Client: A lone tyrosine stands out in this largely helical site on a YlbF family regulator from Bacillota.

The target sequence is: MDIIEITRQLGAAIQQDERYLAFHEARKTNEADTDLNDLIKKIQLIHMSYQHEAAKDDANEEKLAAYDKEFTEVYQAVMANENMQKYEAARQAVDEMMNHITGILAL

The starting minibinder is: SSEISEEIVELLEELKEYIGADNAIRFFYKFFEFLIRAGEEDFSEEEIEELKSFLKLLKLEKEIERLRE

Modelled complex:
């Protein structure tokens, strides 16, 4: 079997692995979660608002603190989202699989 | 117990025989990046050609080393 065919079969076998499949299902579920996507958009807007205020010569410290507090609250909502938690767990499983494979190659 | 399927292990051993352990690890890091980005989509033609070019280079490097012996 030539090296290109080995690579194709290796890719196919990894893409059929339960850990890989679960990761991409979790990614698709995150992409379809409108509540999660709205929270992520809100984080982006808060960050932009913070950067705008922080760039002023007379930046208002109370506004910056309020943005920090709002950012923290929204970030906690993102991390509490069930789909995000499943995504993070699935990504960790794929990373562990990758580490195991590189260990096999190093033997 | 093994967390990696026997099919994958056999393919990894064949890859290692073709380009050596160090090159197989280098290739696999790049290859795994592509797998993570691909999702359910096939690799783009540009990504496939990049991987093919990298594989040919690694295979050629191993063959040159063999000839120097």
């Amino acid at each position: 079997m030539d090296i290109i065919e080995i690579t194709r079969q290796l890719g196919a076998a990894i893409q059929q692995d339960e850990r890989y499949l679960a990761f991409h299902e979790a990614r698709k579920t995150n992409e379809a979660d409108t509540d999660l996507n709205d929270l992520i958009k809100k984080i982006q807007l808060i960050h932009m608002s913070y950067q705008h205020e922080a760039a002023k010569d007379d930046a208002n410290e109370e506004k910056l603190a309020a943005y920090d507090k709002e950012f923290t609250e929204v970030y906690q909502a993102v991390m509490a989202n069930e789909n995000m938690q499943k995504y993070e767990a699935a990504r960790q499983a794929v990373d562990e699989m990758m580490n195991h494979i590189t260990g096999i190659l190093a033997l | 117990s093994s967390e990696i399927s026997e099919e994958i292990v056999e393919l990894l051993e064949e890859l290692k025989e073709y380009i050596g352990a160090d090159n197989a690890i280098r290739f696999f890091y790049k290859f795994f990046e592509f797998l993570i980005r691909a999702g359910e989509e096939d690799f783009s033609e540009e990504e496939i050609e990049e991987l093919k070019s990298f594989l040919k280079l690694l295979k050629l490097e191993k063959e040159i080393e063999r000839l120097r012996e």

How do they fit together?

Consultant: The binder lays its first two helices against the target's helices, largely through nonpolar side chains. Every structure and binding effect we discuss is a model prediction, not an experimental finding. Each variant is built on the running best and compared with it.

Client: How do K16M, I25V and Y29F together affect the bound state?

Consultant: They are predicted to destabilise it. Binder M16 still meets target L105, but the shorter V25 loses target A106, and F29, lacking the hydroxyl, loses target T102. Reduced coverage of that helix may be the cost, though no single substitution can be blamed.

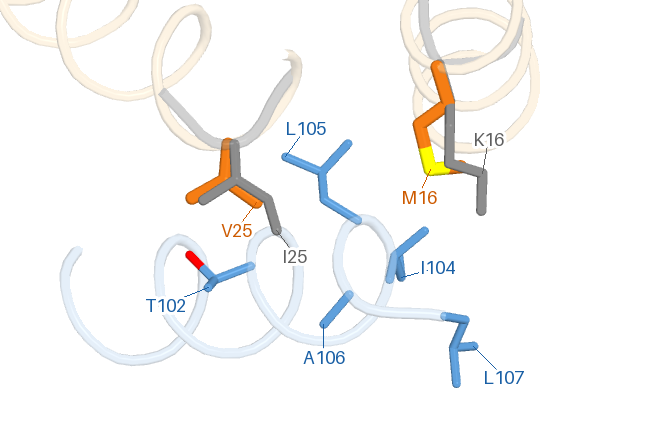
I25V and K16M near target T102, L105 and A106, with old side chains gray, new ones orange and target residues blue. Only one of the repeated predictions is pictured each time, with dashes for its possible hydrogen bonds; the text follows the consensus of the predictions, so the two can differ.

Client: Does L12I do anything to binding at all?

Consultant: Yes, it weakens predicted binding. The binder's leucine touches target L10, I101, I104 and L105, whereas isoleucine misses I104. Branching closer to the backbone probably gives it the wrong shape for this patch.

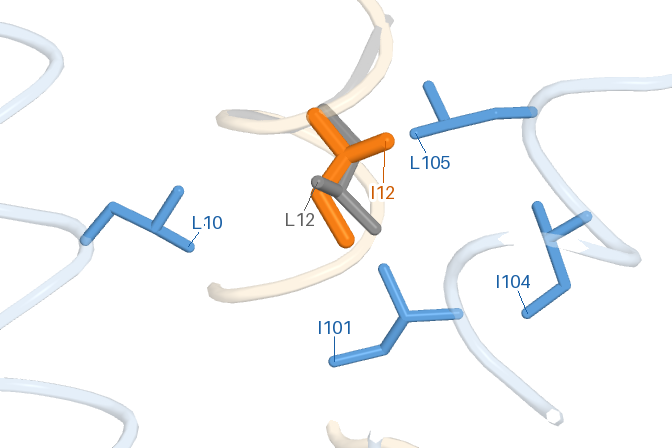
L12I among target L10, I101, I104 and L105.

Client: Do F27Y, F31L and K52W give the target a stronger partner than the running best?

Consultant: No, a far weaker one in the model. Binder F27 and F31 both rest on target T7, with F31 also covering target L10 and G11, and neither replacement keeps a steady contact. Binder W52 gains packing on target I3 and I4, apparently too little to compensate.

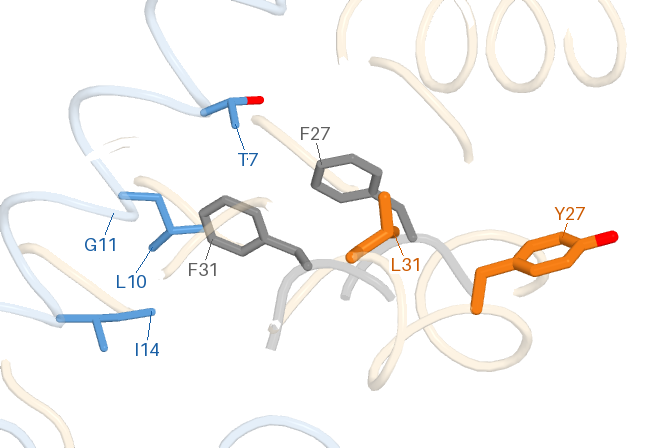
F31L and F27Y beside target T7, L10 and G11.

Client: What happens to binding if we go with F31R?

Consultant: It is expected to get much weaker. Arginine keeps none of the ring's contacts with target T7, L10 and G11. That uncharged surface probably offers nothing to repay the burial of a charge.

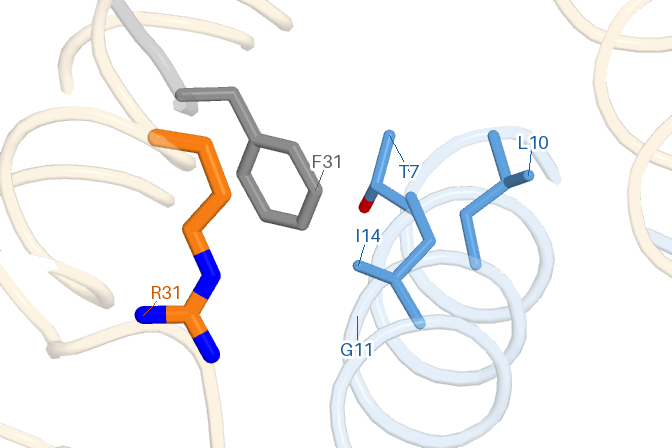
F31R beside target T7, L10, G11 and I14.

Client: Classify the effect of S2G, F31M and I36E on affinity: enhancing, neutral or detrimental?

Consultant: Enhancing, by prediction, and all three are carried forward. Binder G2 gains a backbone hydrogen bond to target R19. The flexible, nonpolar M31 keeps target T7 and L10, while E36 retains isoleucine's packing on target F23 and backbone bond to target R27. Elsewhere, binder K16 now hydrogen-bonds to the backbone of target I104, and binder Y29 to target T102. The credit belongs to the set.

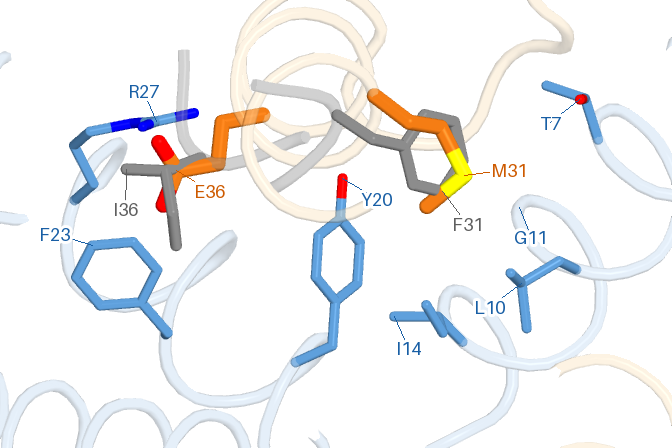
I36E and F31M with target T7, L10, F23 and R27.

Client: How would you characterise the impact of L35Q on the bound state?

Consultant: The modelled complex is greatly destabilised. Binder L35, on the second helix, nestles against target G11, I14, Q15 and Y20. Glutamine adds a hydrogen bond to the backbone of G11 but loses I14. That bond probably cannot repay stripping water from an amide.

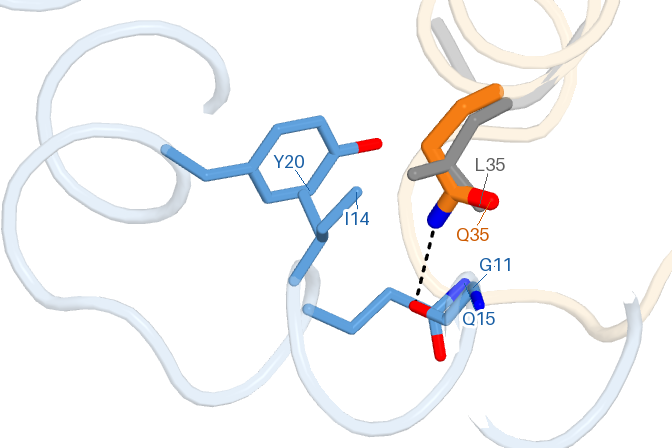
L35Q among target G11, I14, Q15 and Y20.

Client: Does S44W change binding at all?

Consultant: Yes, computed binding weakens. The binder's loop serine only grazes target R8, and tryptophan finds no lasting partner. Binder D42 also loses R8, and binder L35 its packing on target Y20, so the bulky ring may disturb the loop and its surroundings.

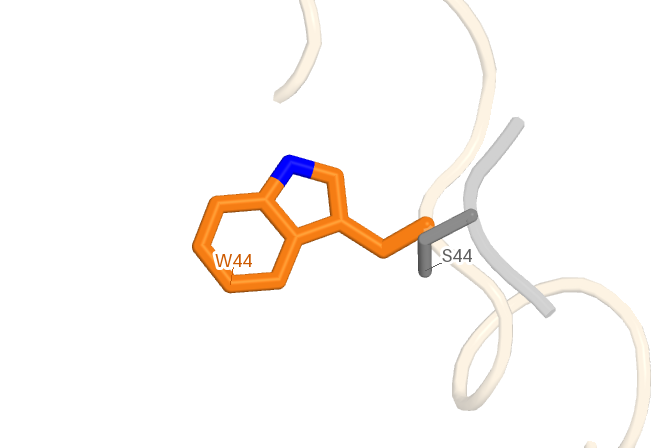
S44W on the binder.

Client: Does E40L give the target a stronger partner?

Consultant: Yes, a stronger one is predicted, and E40L joins the running best. The glutamate in this binder loop touches target H24 but sits near the like charge of target E25. Leucine lies against target Y20, L21 and H24. Relief from repulsion and broader nonpolar contact plausibly both help.

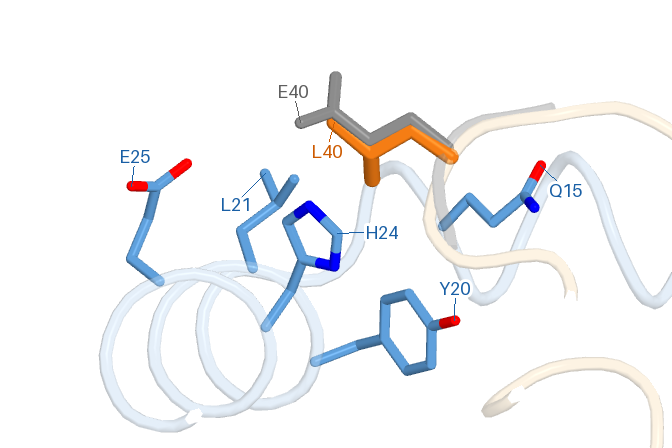
E40L near target Y20, L21, H24 and E25.

Client: What happens if we go with L12T, L15W and G39L?

Consultant: Predicted binding gets far weaker. Binder W15 gains broad contact, including a hydrogen bond to target T7. However, the smaller T12 loses target L10 and I101, and L39 touches target H24 while giving up glycine's backbone bonds to target Q15 and Y20. Either loss could matter, as could crowding by tryptophan.

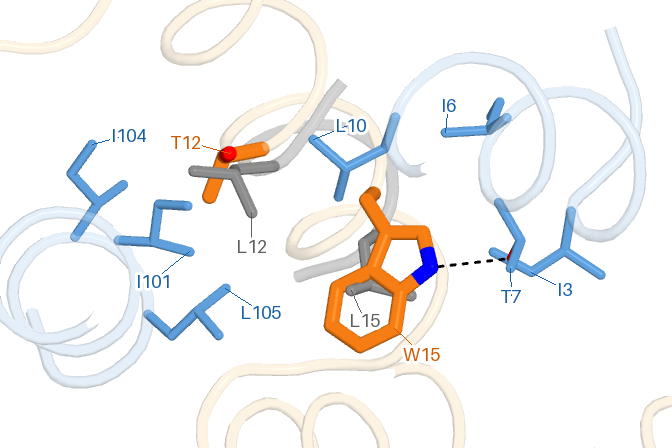
L12T and L15W with target T7, L10, I101 and L105.

Client: With binder L40 in place, is L35Q enhancing, neutral or detrimental?

Consultant: Detrimental to modelled affinity. Glutamine again bonds to the backbone of target G11, this time keeping target I14 and losing Q15. Since the lost contact differs between the two variants, polarity seems the likelier shared problem.

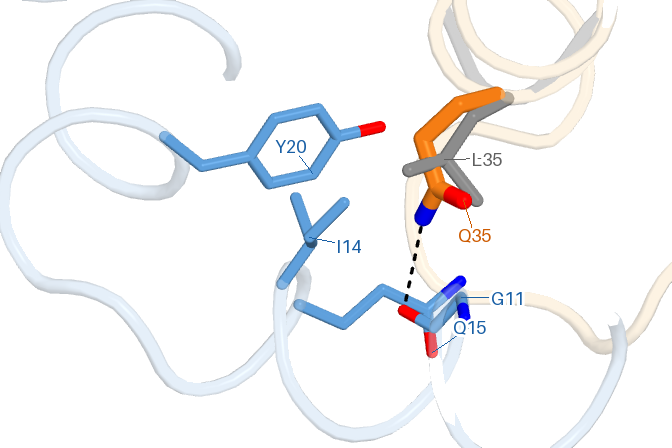
L35Q against target G11, I14, Q15 and Y20.

Client: What is the impact of F27Y alone on the bound state?

Consultant: Its predicted stability is essentially unaltered, so F27 stays. Tyrosine swaps packing on target T7 for a hydrogen bond to it and contact with target I3, seemingly an even trade. This hints that F27Y is not the main liability alongside F31L and K52W, though the background differs.

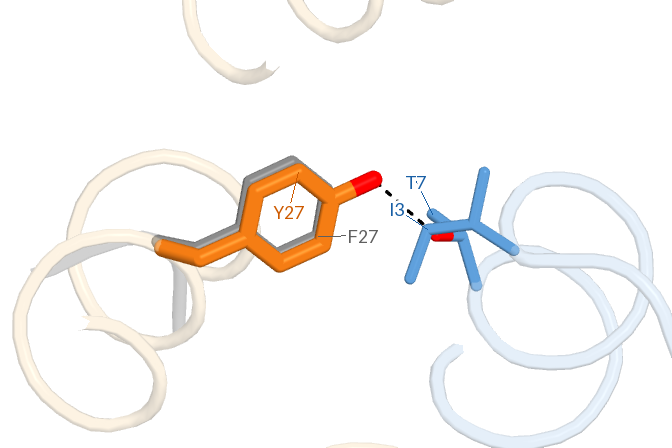
F27Y beside target I3 and T7.

Client: Do Y29K, F43S and E45Q do anything to binding?

Consultant: Yes, they weaken it sharply in the model. Binder K29 keeps target M98 but loses the hydrogen bond to target T102. Serine gives up binder F43's hold on target T7 and R8, and neutral glutamine removes binder E45's salt bridge to R8. Two regions suffer together, so their shares are unclear.

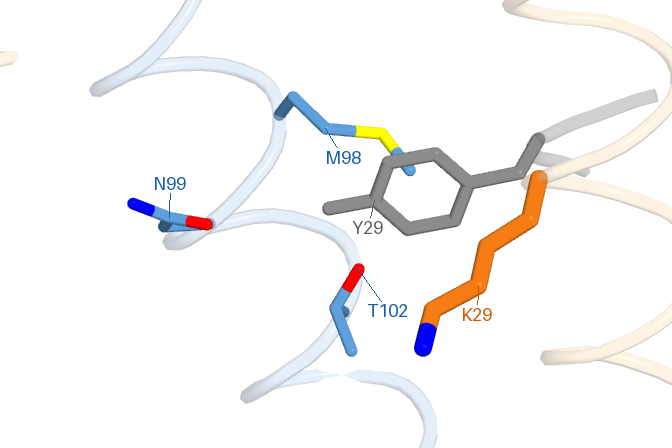
Y29K near target M98, N99 and T102.

Client: Does E3S make a stronger partner than the running best?

Consultant: No, an equivalent one is expected, and it is not kept. Both residues bond to target R19 through the backbone, which may explain the tolerance. Serine adds a hydrogen bond to target H100 without evident benefit.

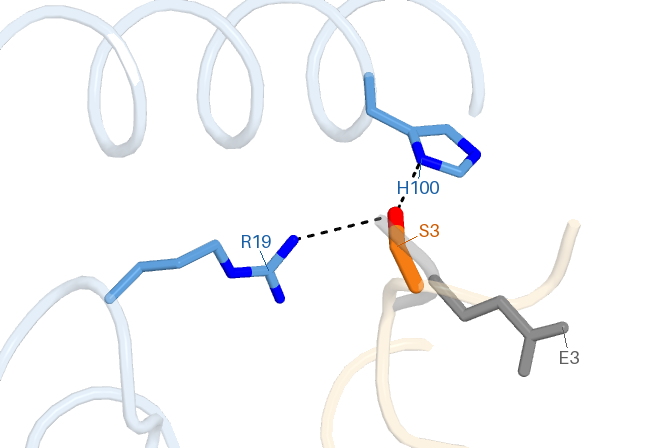
E3S with target R19 and H100.

Client: What happens to binding with E36I?

Consultant: It is roughly unchanged in the prediction, so E36 stays. Restoring isoleucine trades a salt bridge with target R91 for packing on target R27, while contact with target F23 persists. This suggests that the earlier gain owes more to S2G, F31M or both than to I36E.

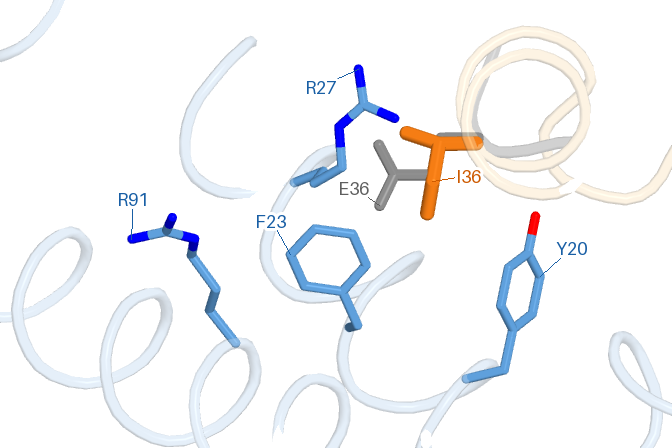
E36I near target F23, R27 and R91.

Client: How would you classify E14Q, E33S and E41K together?

Consultant: Neutral for computed affinity, and none is kept. Binder Q14 still touches target I6, position 33 has no steady partner either way, and K41 preserves the backbone bond to target Q15. None of those contacts appears to need a negative charge.

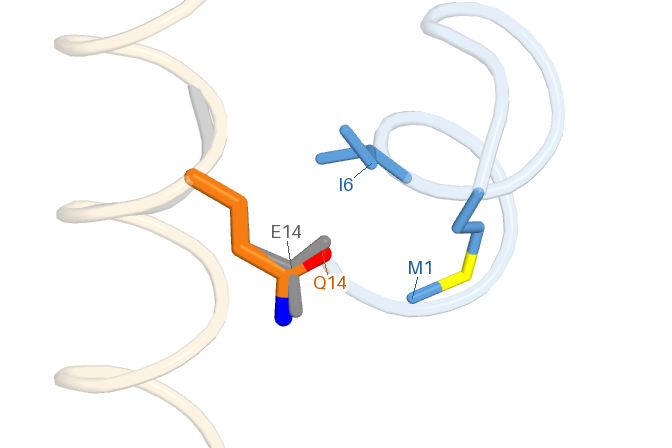
E14Q beside target M1 and I6.

Client: How does the bound state respond to E7K, F28M and E36Q?

Consultant: It is modelled as about equally stable, so the running best stands. Binder K7 exchanges contact with target A13 for a hydrogen bond to target Q9, and Q36 loses the salt bridge to target R91. Binder M28 keeps target L10 and I101 but lacks the ring's reach to I14, M98 and L105. The contacts don't explain why this costs so little.

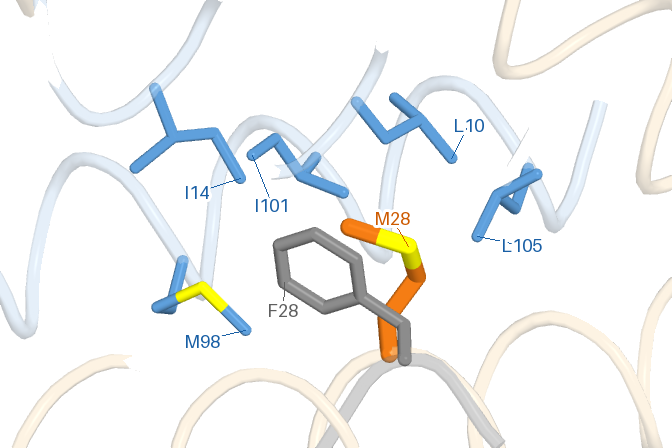
F28M among target L10, I14, M98, I101 and L105.

Client: Do L15I, F27N and Y29H affect binding at all?

Consultant: Yes, they are predicted to weaken it greatly. Binder I15 settles against target I6, which leucine only brushes. But N27 loses target T7, and H29 loses target M98 and T102. Replacing two large rings on the second helix with smaller, polar groups is a plausible cause.

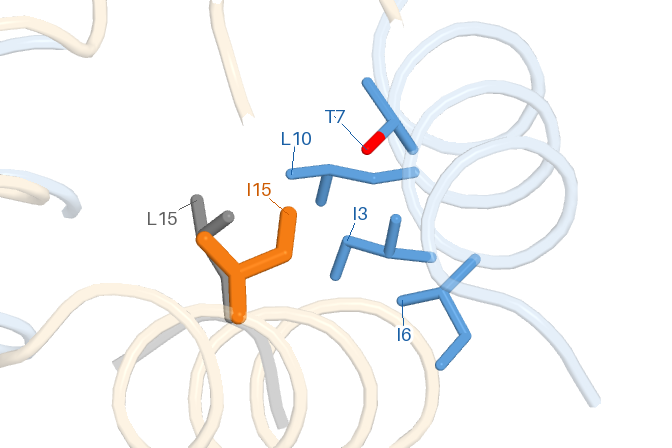
L15I near target I3, I6, T7 and L10.

Client: Would I8E, K16D and F28R give the target a stronger partner?

Consultant: No, a far weaker one by prediction, with no reliable placement from which to read new contacts. In the running best, binder I8 and F28 cover nonpolar surface around target I14, and binder K16 donates hydrogen bonds to the backbone of target I104 and L107. Charges probably suit that surface poorly, and aspartate cannot donate as lysine does.

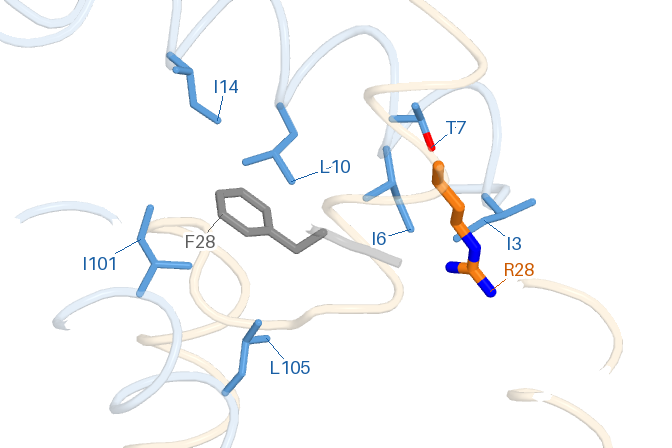
F28R laid onto the earlier design's pose, near target L10, I14, I101 and L105.

Client: What happens if we go with L55I?

Consultant: Nothing really; expected binding is about the same, and L55 stays. Either side chain reaches target I3 from the binder's third helix, so branching seems less important here than at binder position 12.

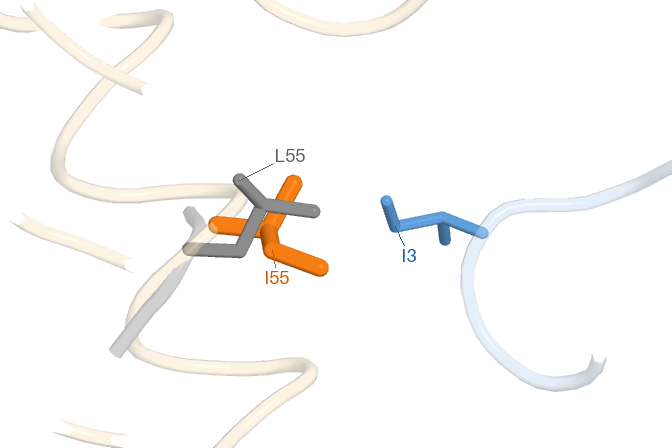
L55I beside target I3.

Client: Which design is best overall?

Consultant: The one carrying S2G, F31M, I36E and E40L. It is predicted to bind far better than the start, with a confidently modelled interface.

Its sequence is: SGEISEEIVELLEELKEYIGADNAIRFFYKMFEFLERAGLEDFSEEEIEELKSFLKLLKLEKEIERLRE

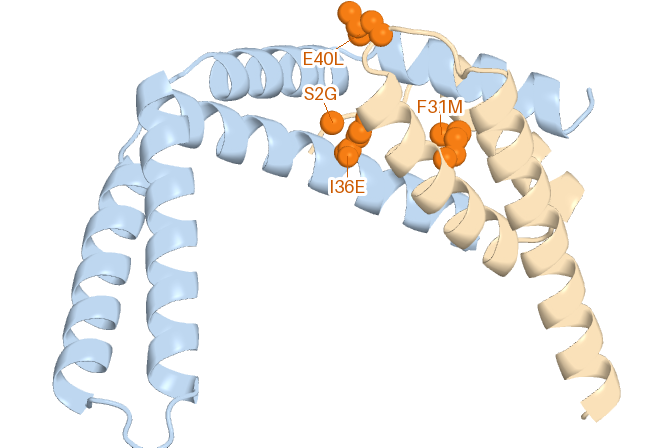
The whole final complex, with the target pale blue, the binder pale orange and side chains that differ from the start as orange spheres.

Client: What does this target want from a binder?

Consultant: The predictions favor well-fitted nonpolar side chains over target L10, I14, I101 and L105. On the binder, that means leucine rather than isoleucine at 12, phenylalanine or possibly methionine at 28, and methionine or phenylalanine at 31. Around target Y20, they favor leucine at both 35 and 40, each supported by single substitutions. Binder position 27 accepts phenylalanine or tyrosine against target T7.

Combined substitutions give less certain support for keeping binder Y29 against target M98 and T102, binder G39 for its backbone bonds, and binder F43 and E45 around target R8. The same goes for binder I8, K16 and I25. Binder positions 3, 14, 33, 36, 41 and 55 tolerate the alternatives tried.

The predictions argue against charge in the nonpolar centre, especially at binder 31, an amide at 35, tryptophan at 44, and an acidic side chain near target E25. They favor preserving close hydrophobic packing over trading it for an extra hydrogen bond.